# Minibinder design against a mycobacterial allophanate hydrolase domain protein

The target was the allophanate hydrolase C-terminal domain-containing protein from Mycobacteriaceae.

Target sequence: MSEDLELVVFGAHLRGGPLSHELTDLGARWAGEITTVPRYRMSVLPTDPPKPAVTRVPDGAAGASIMGHRWLLSPRLLGLFLAALPAPMQLGKVEFDDGTWRTGFSCDASADTGPDISHYGSWPAAVAARAV

Starting binder: SERKLTPEEIQRILDNQARQFRGAGNPEFARQALEVLAEVFAEVLEENEGDPEIAARFRKFLAQLRRIFLAEQ

Computed backbone of the complex, before any changes:
């Protein structure tokens, strides 16, 4: 018996994004938009293609709210997705403005070295502004 | 429609996570990643209950994690 797990994504795996098929091919189901508490920073990883890094800022530091998409998939399929994640991407726990902590795309703070794009509020907004 | 993971797929997940834990510079980030992994594997372990090969792979992985975290002391 399996129950779905949730994965929140912020970049190429957003519904309609260039890698959303990696989730839909696994049978993942889109479950809506969600936004982080204003405690996060979004920056550009120097990967090819570029990817967002969404990281929690230290206590007391200014942060932003970042829009993401919720996907539902089985533990097995989330495991396969984990197996394929390239460094420095990892999954972690992210705090959302509905009072919940959910599994989301993240990375270690040491990898968060690229341009700060937090003020756009979402990856698509940064792409539309040609900041990435 | 969903098939069971093979031992090789399970090992690939474990190897990738151990590699990422070794590369992490922040213990708190590693802890959060471990919480996610525990959610993923709770069902995998149940589905493979009694399989000594699967149990041995998980035991080896846990030993790797203990060494990583103890080495950071």
């Amino acid at each position: 018996m399996s129950e779905d797990l949730e994965l929140v994504v912020f970049g190429a795996h957003l519904r309609g994004g260039p890698l959303s098929h990696e989730l839909t091919d696994l049978g993942a189901r889109w479950a809506g938009e969600i936004t982080t508490v204003p405690r996060y920073r979004m920056s550009v990883l120097p990967t090819d293609p570029p990817k967002p890094a969404v990281t929690r800022v230290p206590d007391g530091a200014a942060g932003a709210s970042i829009m993401g998409h919720r996907w539902l998939l089985s533990p097995r399929l989330l495991g396969l997705f984990l197996a394929a994640l390239p460094a420095p991407m990892q999954l972690g726990k992210v705090e959302f403005d509905d009072g919940t902590w959910r599994t989301g795309f993240s990375c270690d703070a040491s990898a968060d070295t690229g341009p700060d794009i937090s003020h756009y509020g979402s990856w698509p907004a940064a792409v539309a502004a040609r900041a990435v | 429609s969903e098939r069971k993971l093979t031992p090789e797929e399970i090992q690939r997940i474990l190897d990738n996570q151990a590699r990422q834990f070794r590369g992490a510079g922040n213990p708190e980030f590693a802890r959060q990643a471990l919480e996610v992994l525990a959610e993923v594997f709770a069902e995998v372990l149940e589905e493979n209950e009694g399989d000594p090969e699967i149990a041995a792979r998980f035991r080896k992985f846990l030993a790797q994690l203990r060494r990583i975290f103890l080495a950071e002391q």

Nothing was measured in a laboratory: all structures and outcomes were computational predictions.

## The faces of helices 1 and 2

Step 1 gave the binder valine in place of Ile13, tyrosine in place of Phe21 and methionine in place of Val36. Ile13 had rested on target Gly79 and Ala83, and Val36 on target Leu91, Gly92 and Thr103; Phe21 had no regular partner. The variant was predicted to bind far less tightly than the starting design. No reliable bound arrangement emerged, perhaps because methionine was too long to fit against the target's strands.

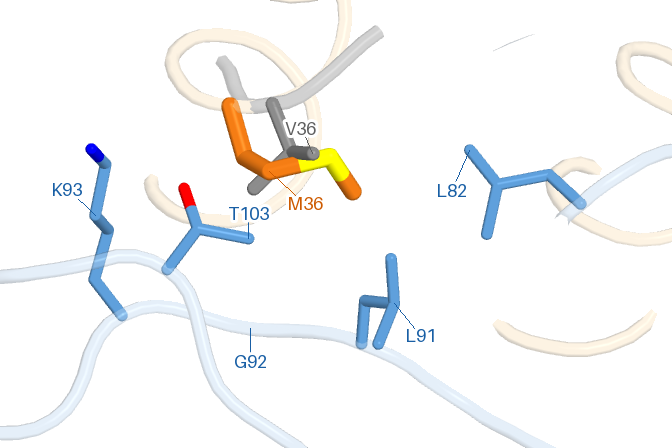
Methionine (orange) in place of Val36 (gray), with target Leu91, Gly92 and Thr103 (blue). These views use one predicted model apiece and draw its polar contacts as dashes; the text counts only contacts that most of the models share.

Step 2 put lysine in place of Arg3, glutamate in place of Val36 and aspartate in place of Glu47. Arg3 had grazed target Arg76, Glu47 had formed a salt bridge with it, and Val36 had faced the strands. These replacements severely compromised predicted affinity. The binder found no definite placement, and burying a charge at position 36 was a plausible cause.

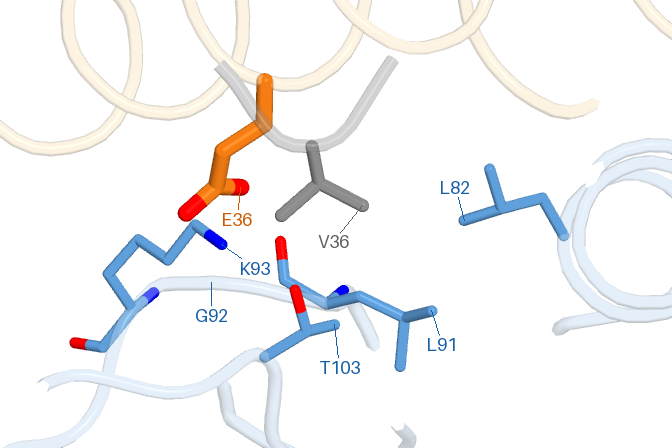
Glutamate in place of Val36, overlaid on the earlier pose near target Leu91, Gly92 and Thr103.

Step 3 tried tyrosine in place of Asn16, tryptophan in place of Gln20 and phenylalanine in place of Val40. Asn16 had hydrogen-bonded to the target backbone at Leu82 and Leu85, and Gln20 at Met89, while Val40 touched target Leu78. With these in place, modelled binding was much weaker. The docking became uncertain, possibly because three aromatic side chains overcrowded the interface.

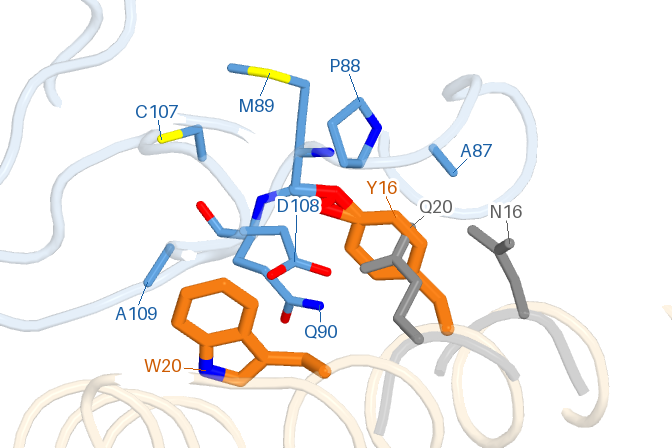
Tyrosine in place of Asn16 and tryptophan in place of Gln20, near target Met89 and Gln90.

Step 4 introduced phenylalanine in place of Glu9, leucine in place of Phe21, alanine in place of Leu37 and threonine in place of Glu43. Glu9 had touched target Leu80, and Glu43 target Ser2 and Arg76; the others had no lasting contacts. The computed complex was far less stable. Its geometry was too uncertain to implicate any one replacement.

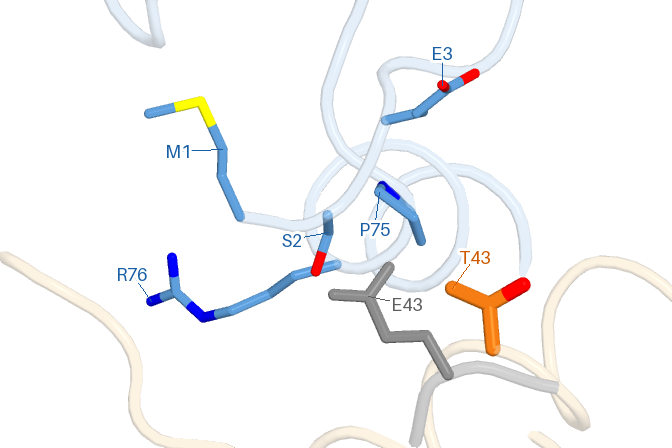
Threonine in place of Glu43, near target Ser2, Glu3 and Arg76.

Step 5, still on the starting design, put isoleucine in place of Gln20 and serine in place of Lys60. Gln20 had contacted target Met89 and Gln90, whereas Lys60, on helix 3, had no steady partner. Predicted binding went up, and both were carried forward. Ile20 gave up the backbone hydrogen bond but stayed against target Gln90, while Gln32 reached target Gly92 and Val36 reached target Lys93. Nonpolar packing at position 20 may have helped, although neither replacement was tested alone.

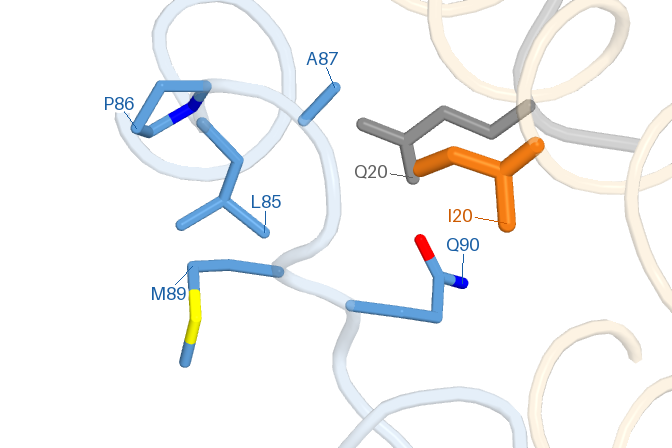
Isoleucine in place of Gln20, near target Leu85, Met89 and Gln90.

## The N-terminal loop and target Arg76

Step 6 put phenylalanine in place of Arg3, which had brushed target Arg76, and valine in place of Glu9, which had lain against target Leu80. The variant was expected to bind less tightly than the best design so far. Phe3 settled on target Leu26, Leu77 and Leu80, but Val9 hardly reached the target, and Asn16 lost its bonds to the target backbone at Leu82 and Leu85. The new hydrophobic contact apparently did not repay those losses.

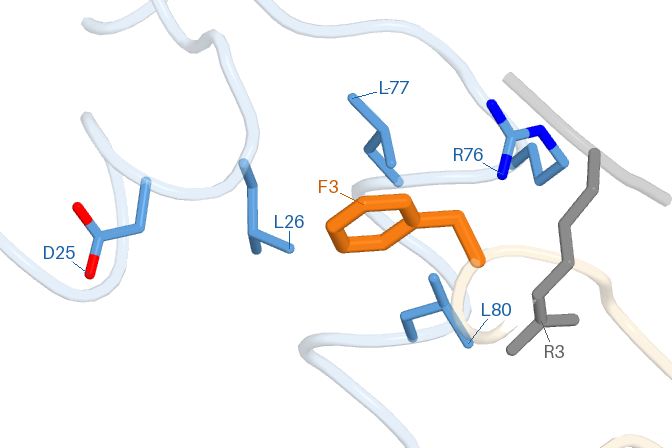
Phenylalanine in place of Arg3, near target Leu26, Leu77 and Leu80, with the old binder overlaid on the new pose.

Step 7 combined histidine in place of Glu2, glutamine in place of Arg12, asparagine in place of Glu39 and aspartate in place of Glu46. Glu2 and Glu39 had formed salt bridges with target Arg76 and Lys93, respectively; the others only skimmed the target. The combination sharply reduced predicted affinity. No dependable complex resulted, perhaps because both charge pairs were removed together.

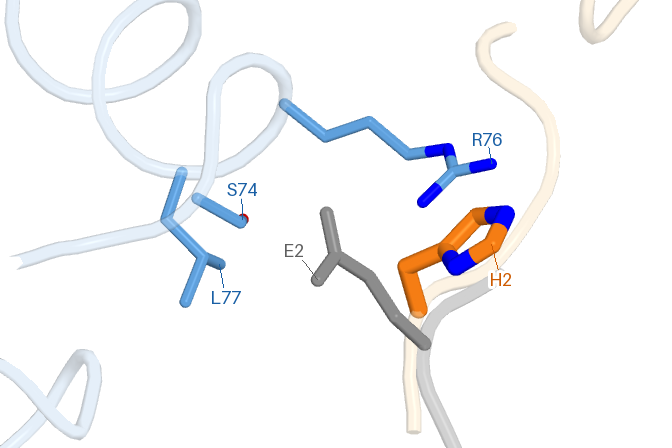
Histidine in place of Glu2, overlaid on the earlier pose near target Ser74 and Arg76.

Step 8 used asparagine in place of Arg3, aspartate in place of Glu39, phenylalanine in place of Glu46 and glutamine in place of Glu47. Glu39 had paired with target Lys93 and Glu47 with target Arg76, while the other two made marginal contact. With these in place, computed binding was weaker. Asp39 kept its salt bridge, but Gln47 disengaged, and target Arg76 lost Glu2 while gaining Glu9. Poorer charge pairing there may have contributed.

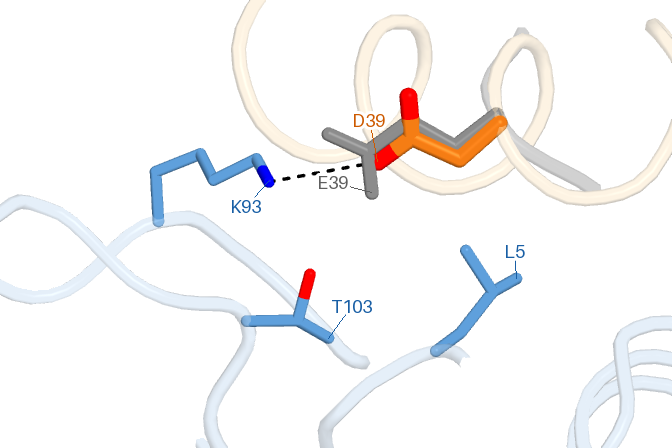
Aspartate in place of Glu39, near target Leu5, Lys93 and Thr103.

Step 9 made a single replacement, aspartate in place of Arg3, at the fringe of target Arg76. The predicted complex was more stable, and this became the best design so far. Asp3 itself still made little contact. Glu9 took over from Glu2 in pairing with target Arg76, Ile20 reached target Leu85, and Glu43 reached target Leu5, though some packing elsewhere was lost. Reversing a positive charge near the target's arginine probably improved the local electrostatics.

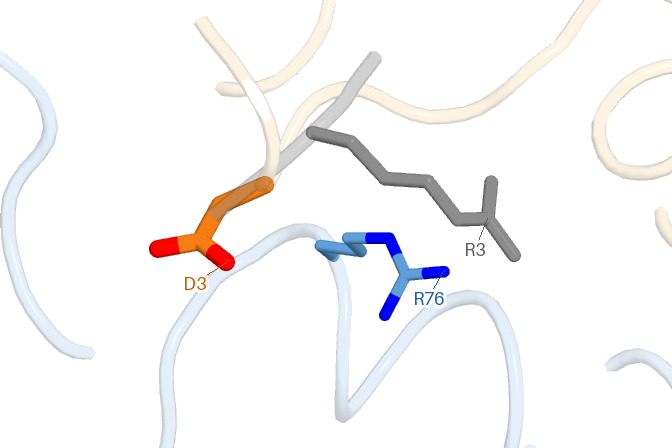
Aspartate in place of Arg3, beside target Arg76.

## Helix 1 and the turn into helix 2

Step 10 tested only valine in place of Ile13, which had sat on target Gly79 and Ala83. Predicted binding went down. Val13 kept both contacts and added target Leu82, but Ile20 left target Leu85, and Phe29 left target Gly92 and Ser106. The shorter side chain may have shifted how the helices were seated.

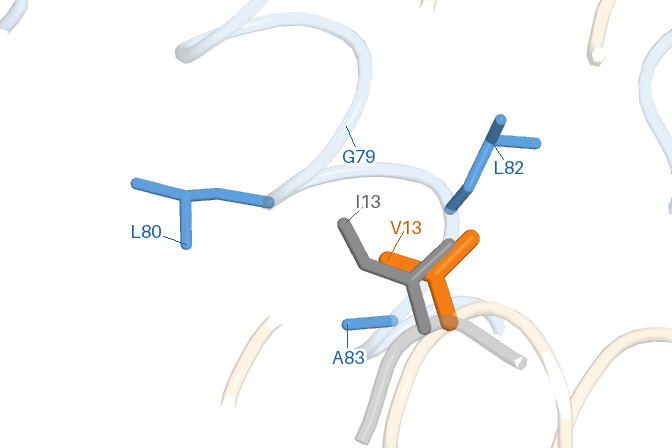
Valine in place of Ile13, near target Gly79, Leu82 and Ala83.

Step 11 put leucine in place of Asp3, tryptophan in place of Gln17, histidine in place of Ala24 and serine in place of Ala33. Gln17 had hydrogen-bonded to target Gln90 and Ala33 had leaned on it; Asp3 and Ala24 had grazed target Arg76 and Asp108, respectively. The variant was predicted to bind far less tightly. It had no convincing docked position, so crowding around target Gln90 remained only a possible explanation.

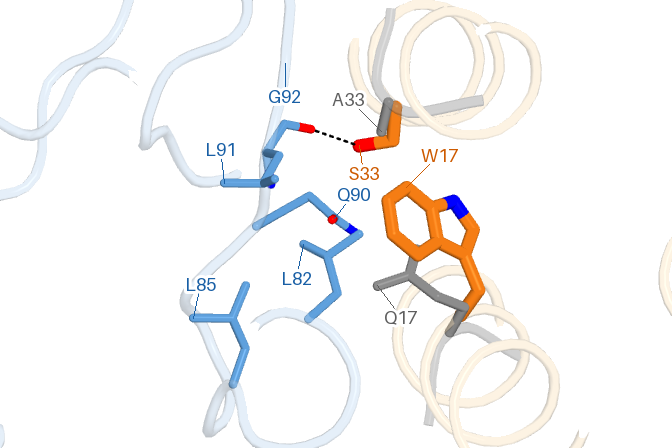
Serine in place of Ala33 and tryptophan in place of Gln17, near target Leu82 and Gln90.

Step 12 tried serine in place of Ile13, aspartate in place of both Asn26 and Gln32, and methionine in place of Phe29. Ile13 had touched target Gly79 and Ala83, Asn26 target Asp108, and Gln32 target Lys93. Phe29 had covered target Gln90, Gly92 and Ser106 through Asp108. The replacements greatly compromised computed affinity. Ser13 bonded to the backbone of target Gly79 and Asp32 moved to target Gly92, but Asp26 detached and Met29 retained only target Gln90. Losing the broad aromatic contact was a likely contributor.

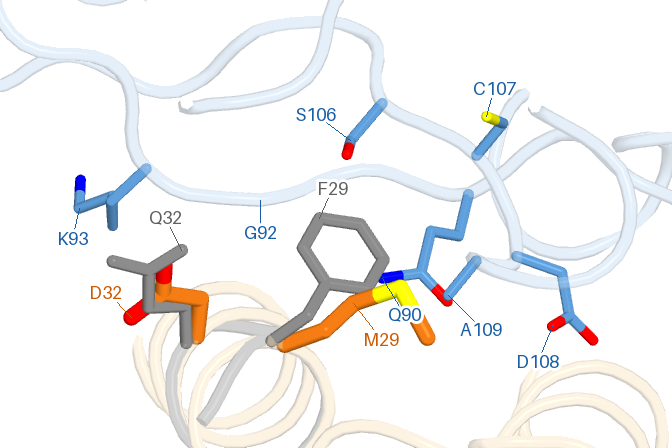
Methionine in place of Phe29 and aspartate in place of Gln32, near target Gln90, Gly92 and Asp108.

## Helix 2 and the surface around target Pro75

Step 13 introduced glycine in place of Ala24, valine in place of Ala33 and alanine in place of Glu43. Ala24 had skimmed target Asp108, and Ala33 had touched target Gln90. Glu43 by then lay on target Leu5 and Pro75, close to the like charge of target Glu3. With these in place, modelled binding was stronger, and all three were kept. Val33 and Ala43 preserved the earlier packing, Gly24 made no steady contact, and Gln17 switched from target Gln90 to Leu82. Relief of charge repulsion was a plausible reason, though it was not isolated.

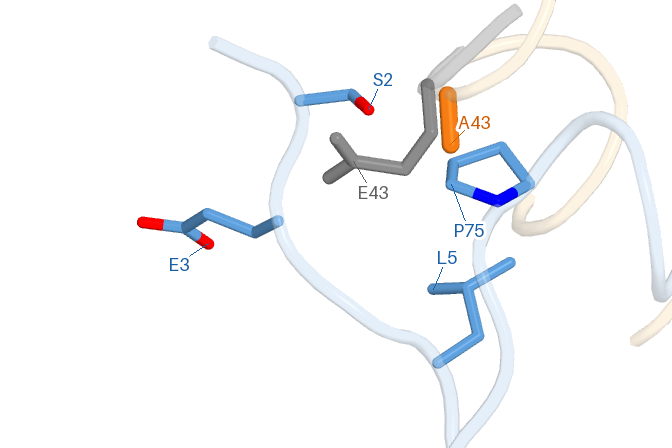
Alanine in place of Glu43, near target Glu3, Leu5 and Pro75.

Step 14 put leucine in place of Arg19, asparagine in place of Glu35, valine in place of Ala43 and arginine in place of Val44. Arg19 had brushed target Leu85 and Ala87, Glu35 had touched target Lys93, and Ala43 and Val44 had both met target Pro75. The predicted complex was far less stable. No clear binding mode remained, perhaps because the snug contact with proline could not accommodate extra bulk and charge.

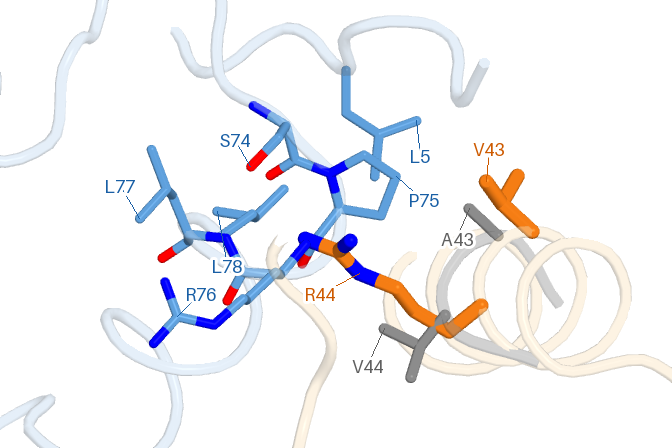
Valine in place of Ala43 and arginine in place of Val44, overlaid on the earlier pose near target Leu5 and Pro75.

Step 15 gave the binder proline in place of Glu2, methionine in place of Leu5, valine in place of Ile13 and threonine in place of Val36. Glu2 had bonded through its backbone to target Arg76, and binder Leu5 had touched target Arg76 and Leu80. Ile13 had met target Gly79 and Ala83, and Val36 target Leu91 through Lys93 and Thr103. Predicted binding rose, and all four were carried forward. Pro2 and Val13 kept the old contacts, Met5 added target Gly79, and Thr36 retained target Leu91 and Thr103. Since Val13 alone had been unfavorable, its companions or the changed background probably compensated.

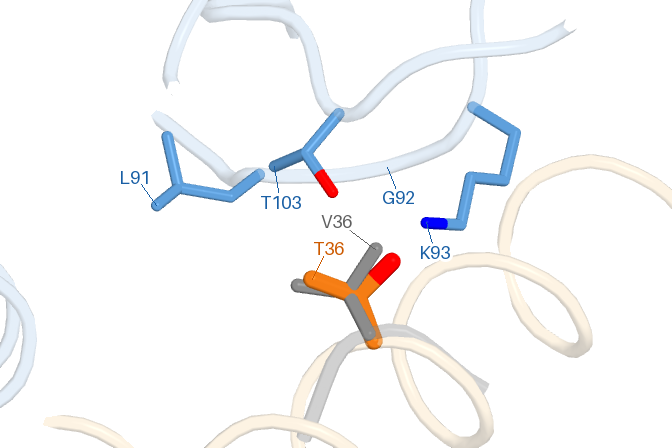
Threonine in place of Val36, near target Leu91, Gly92 and Thr103.

## The polar rim

Step 16 tested only aspartate in place of Asn26, whose backbone had hydrogen-bonded to target Asp108. The variant was expected to bind about as tightly as the best design so far, and it was not adopted. The bond persisted, presumably because it did not depend on the side chain. This suggested that Asp26 alone had not caused the loss in step 12.

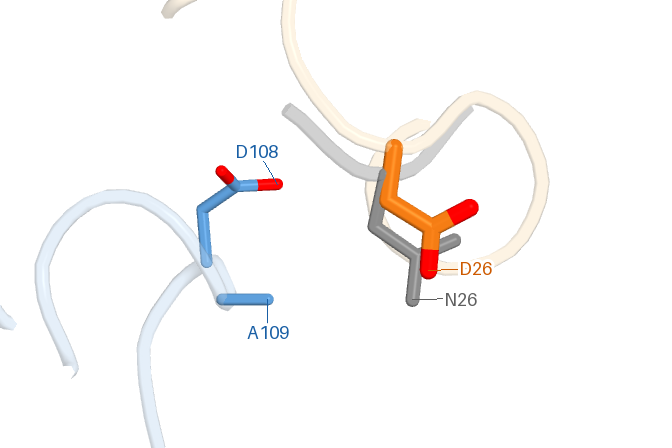
Aspartate in place of Asn26, near target Asp108 and Ala109.

Step 17 put methionine in place of Glu9 and leucine in place of Gln32. Glu9 had paired with target Arg76 and touched target Leu80, while Gln32 had rested on target Lys93. The pair cut predicted affinity heavily. Leu32 added packing against target Trp101 and a backbone bond with target Lys93, but Met9 kept only target Leu80. The missing salt bridge may have outweighed those gains.

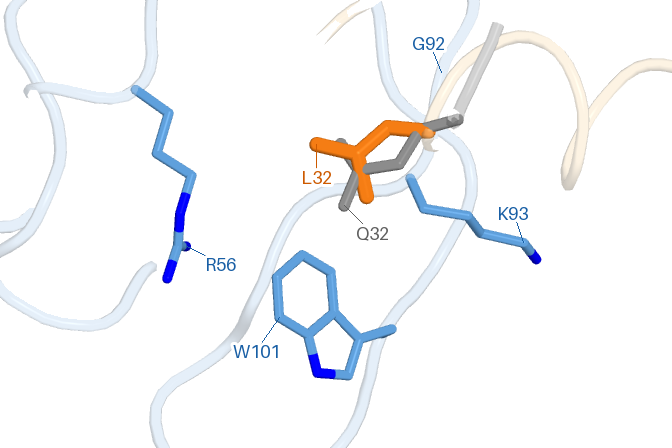
Leucine in place of Gln32, near target Lys93 and Trp101.

Step 18 used aspartate in place of Glu9, isoleucine in place of Asn26 and tyrosine in place of Glu47. Glu9 had engaged target Arg76 and Leu80, Asn26 target Asp108, and Glu47 target Ser2, Pro75 and Arg76. With these in place, computed binding was much weaker. Asp9 and Ile26 held no steady contacts, and Tyr47 scarcely reached target Arg76. Aspartate was possibly too short for the salt bridge, but all three losses could have mattered.

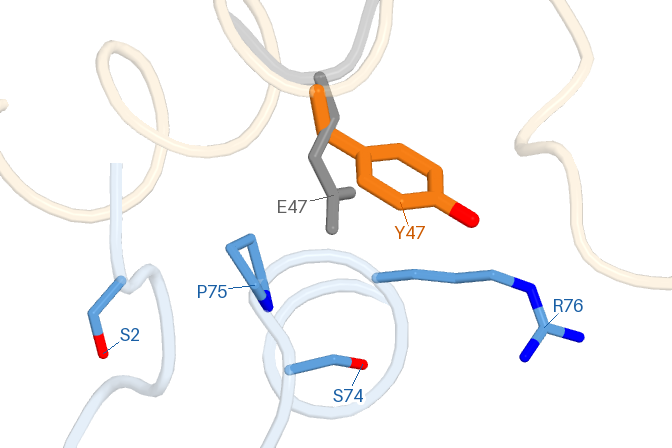
Tyrosine in place of Glu47, near target Ser2, Pro75 and Arg76.

## The interface as a whole

The best design overall came from step 15 and included the replacements from steps 5, 9 and 13. It was predicted to bind far better than the start, with a confidently modelled interface.

Final binder: SPDKMTPEEIQRVLDNQARIFRGGGNPEFARQVLETLAEVFAAVLEENEGDPEIAARFRSFLAQLRRIFLAEQ

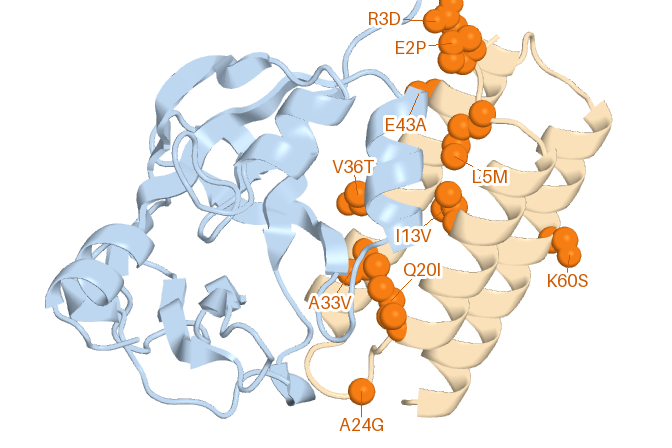
The final complex, with the target pale blue, the binder pale orange and side chains that differ from the start as orange spheres.

The predictions favored a closely fitted, largely nonpolar center. Binder Met5 and an aliphatic residue at 13 covered the target helix around Gly79, Ile20 met target Leu85 and Ala87, and Leu37 and Val40 met target Leu82. Aromatic Phe29 spanned target Gly92 and Ser106 through Asp108. Compact side chains suited the rest of helix 2: valine or threonine at 36 against the strands, and Ala43 and Val44 against target Pro75.

Around that center, the predictions favored binder Asn16 and Gln17 bonding to the target backbone, Glu9 pairing with target Arg76, Glu39 pairing with target Lys93, and Glu47 bonding to the backbone of target Arg76. Aspartate at binder position 3 was the only predicted gain traced to a single replacement.

They disfavored designs with bulky aromatics at binder positions 16, 17, 20 or 40, long or charged residues at 36 or 44, or the loss of Phe29 or Glu9. Those warnings came from combined replacements, so they applied less certainly to each position alone. New hydrophobic contacts at the rim did not improve predicted binding when established polar contacts were lost alongside them.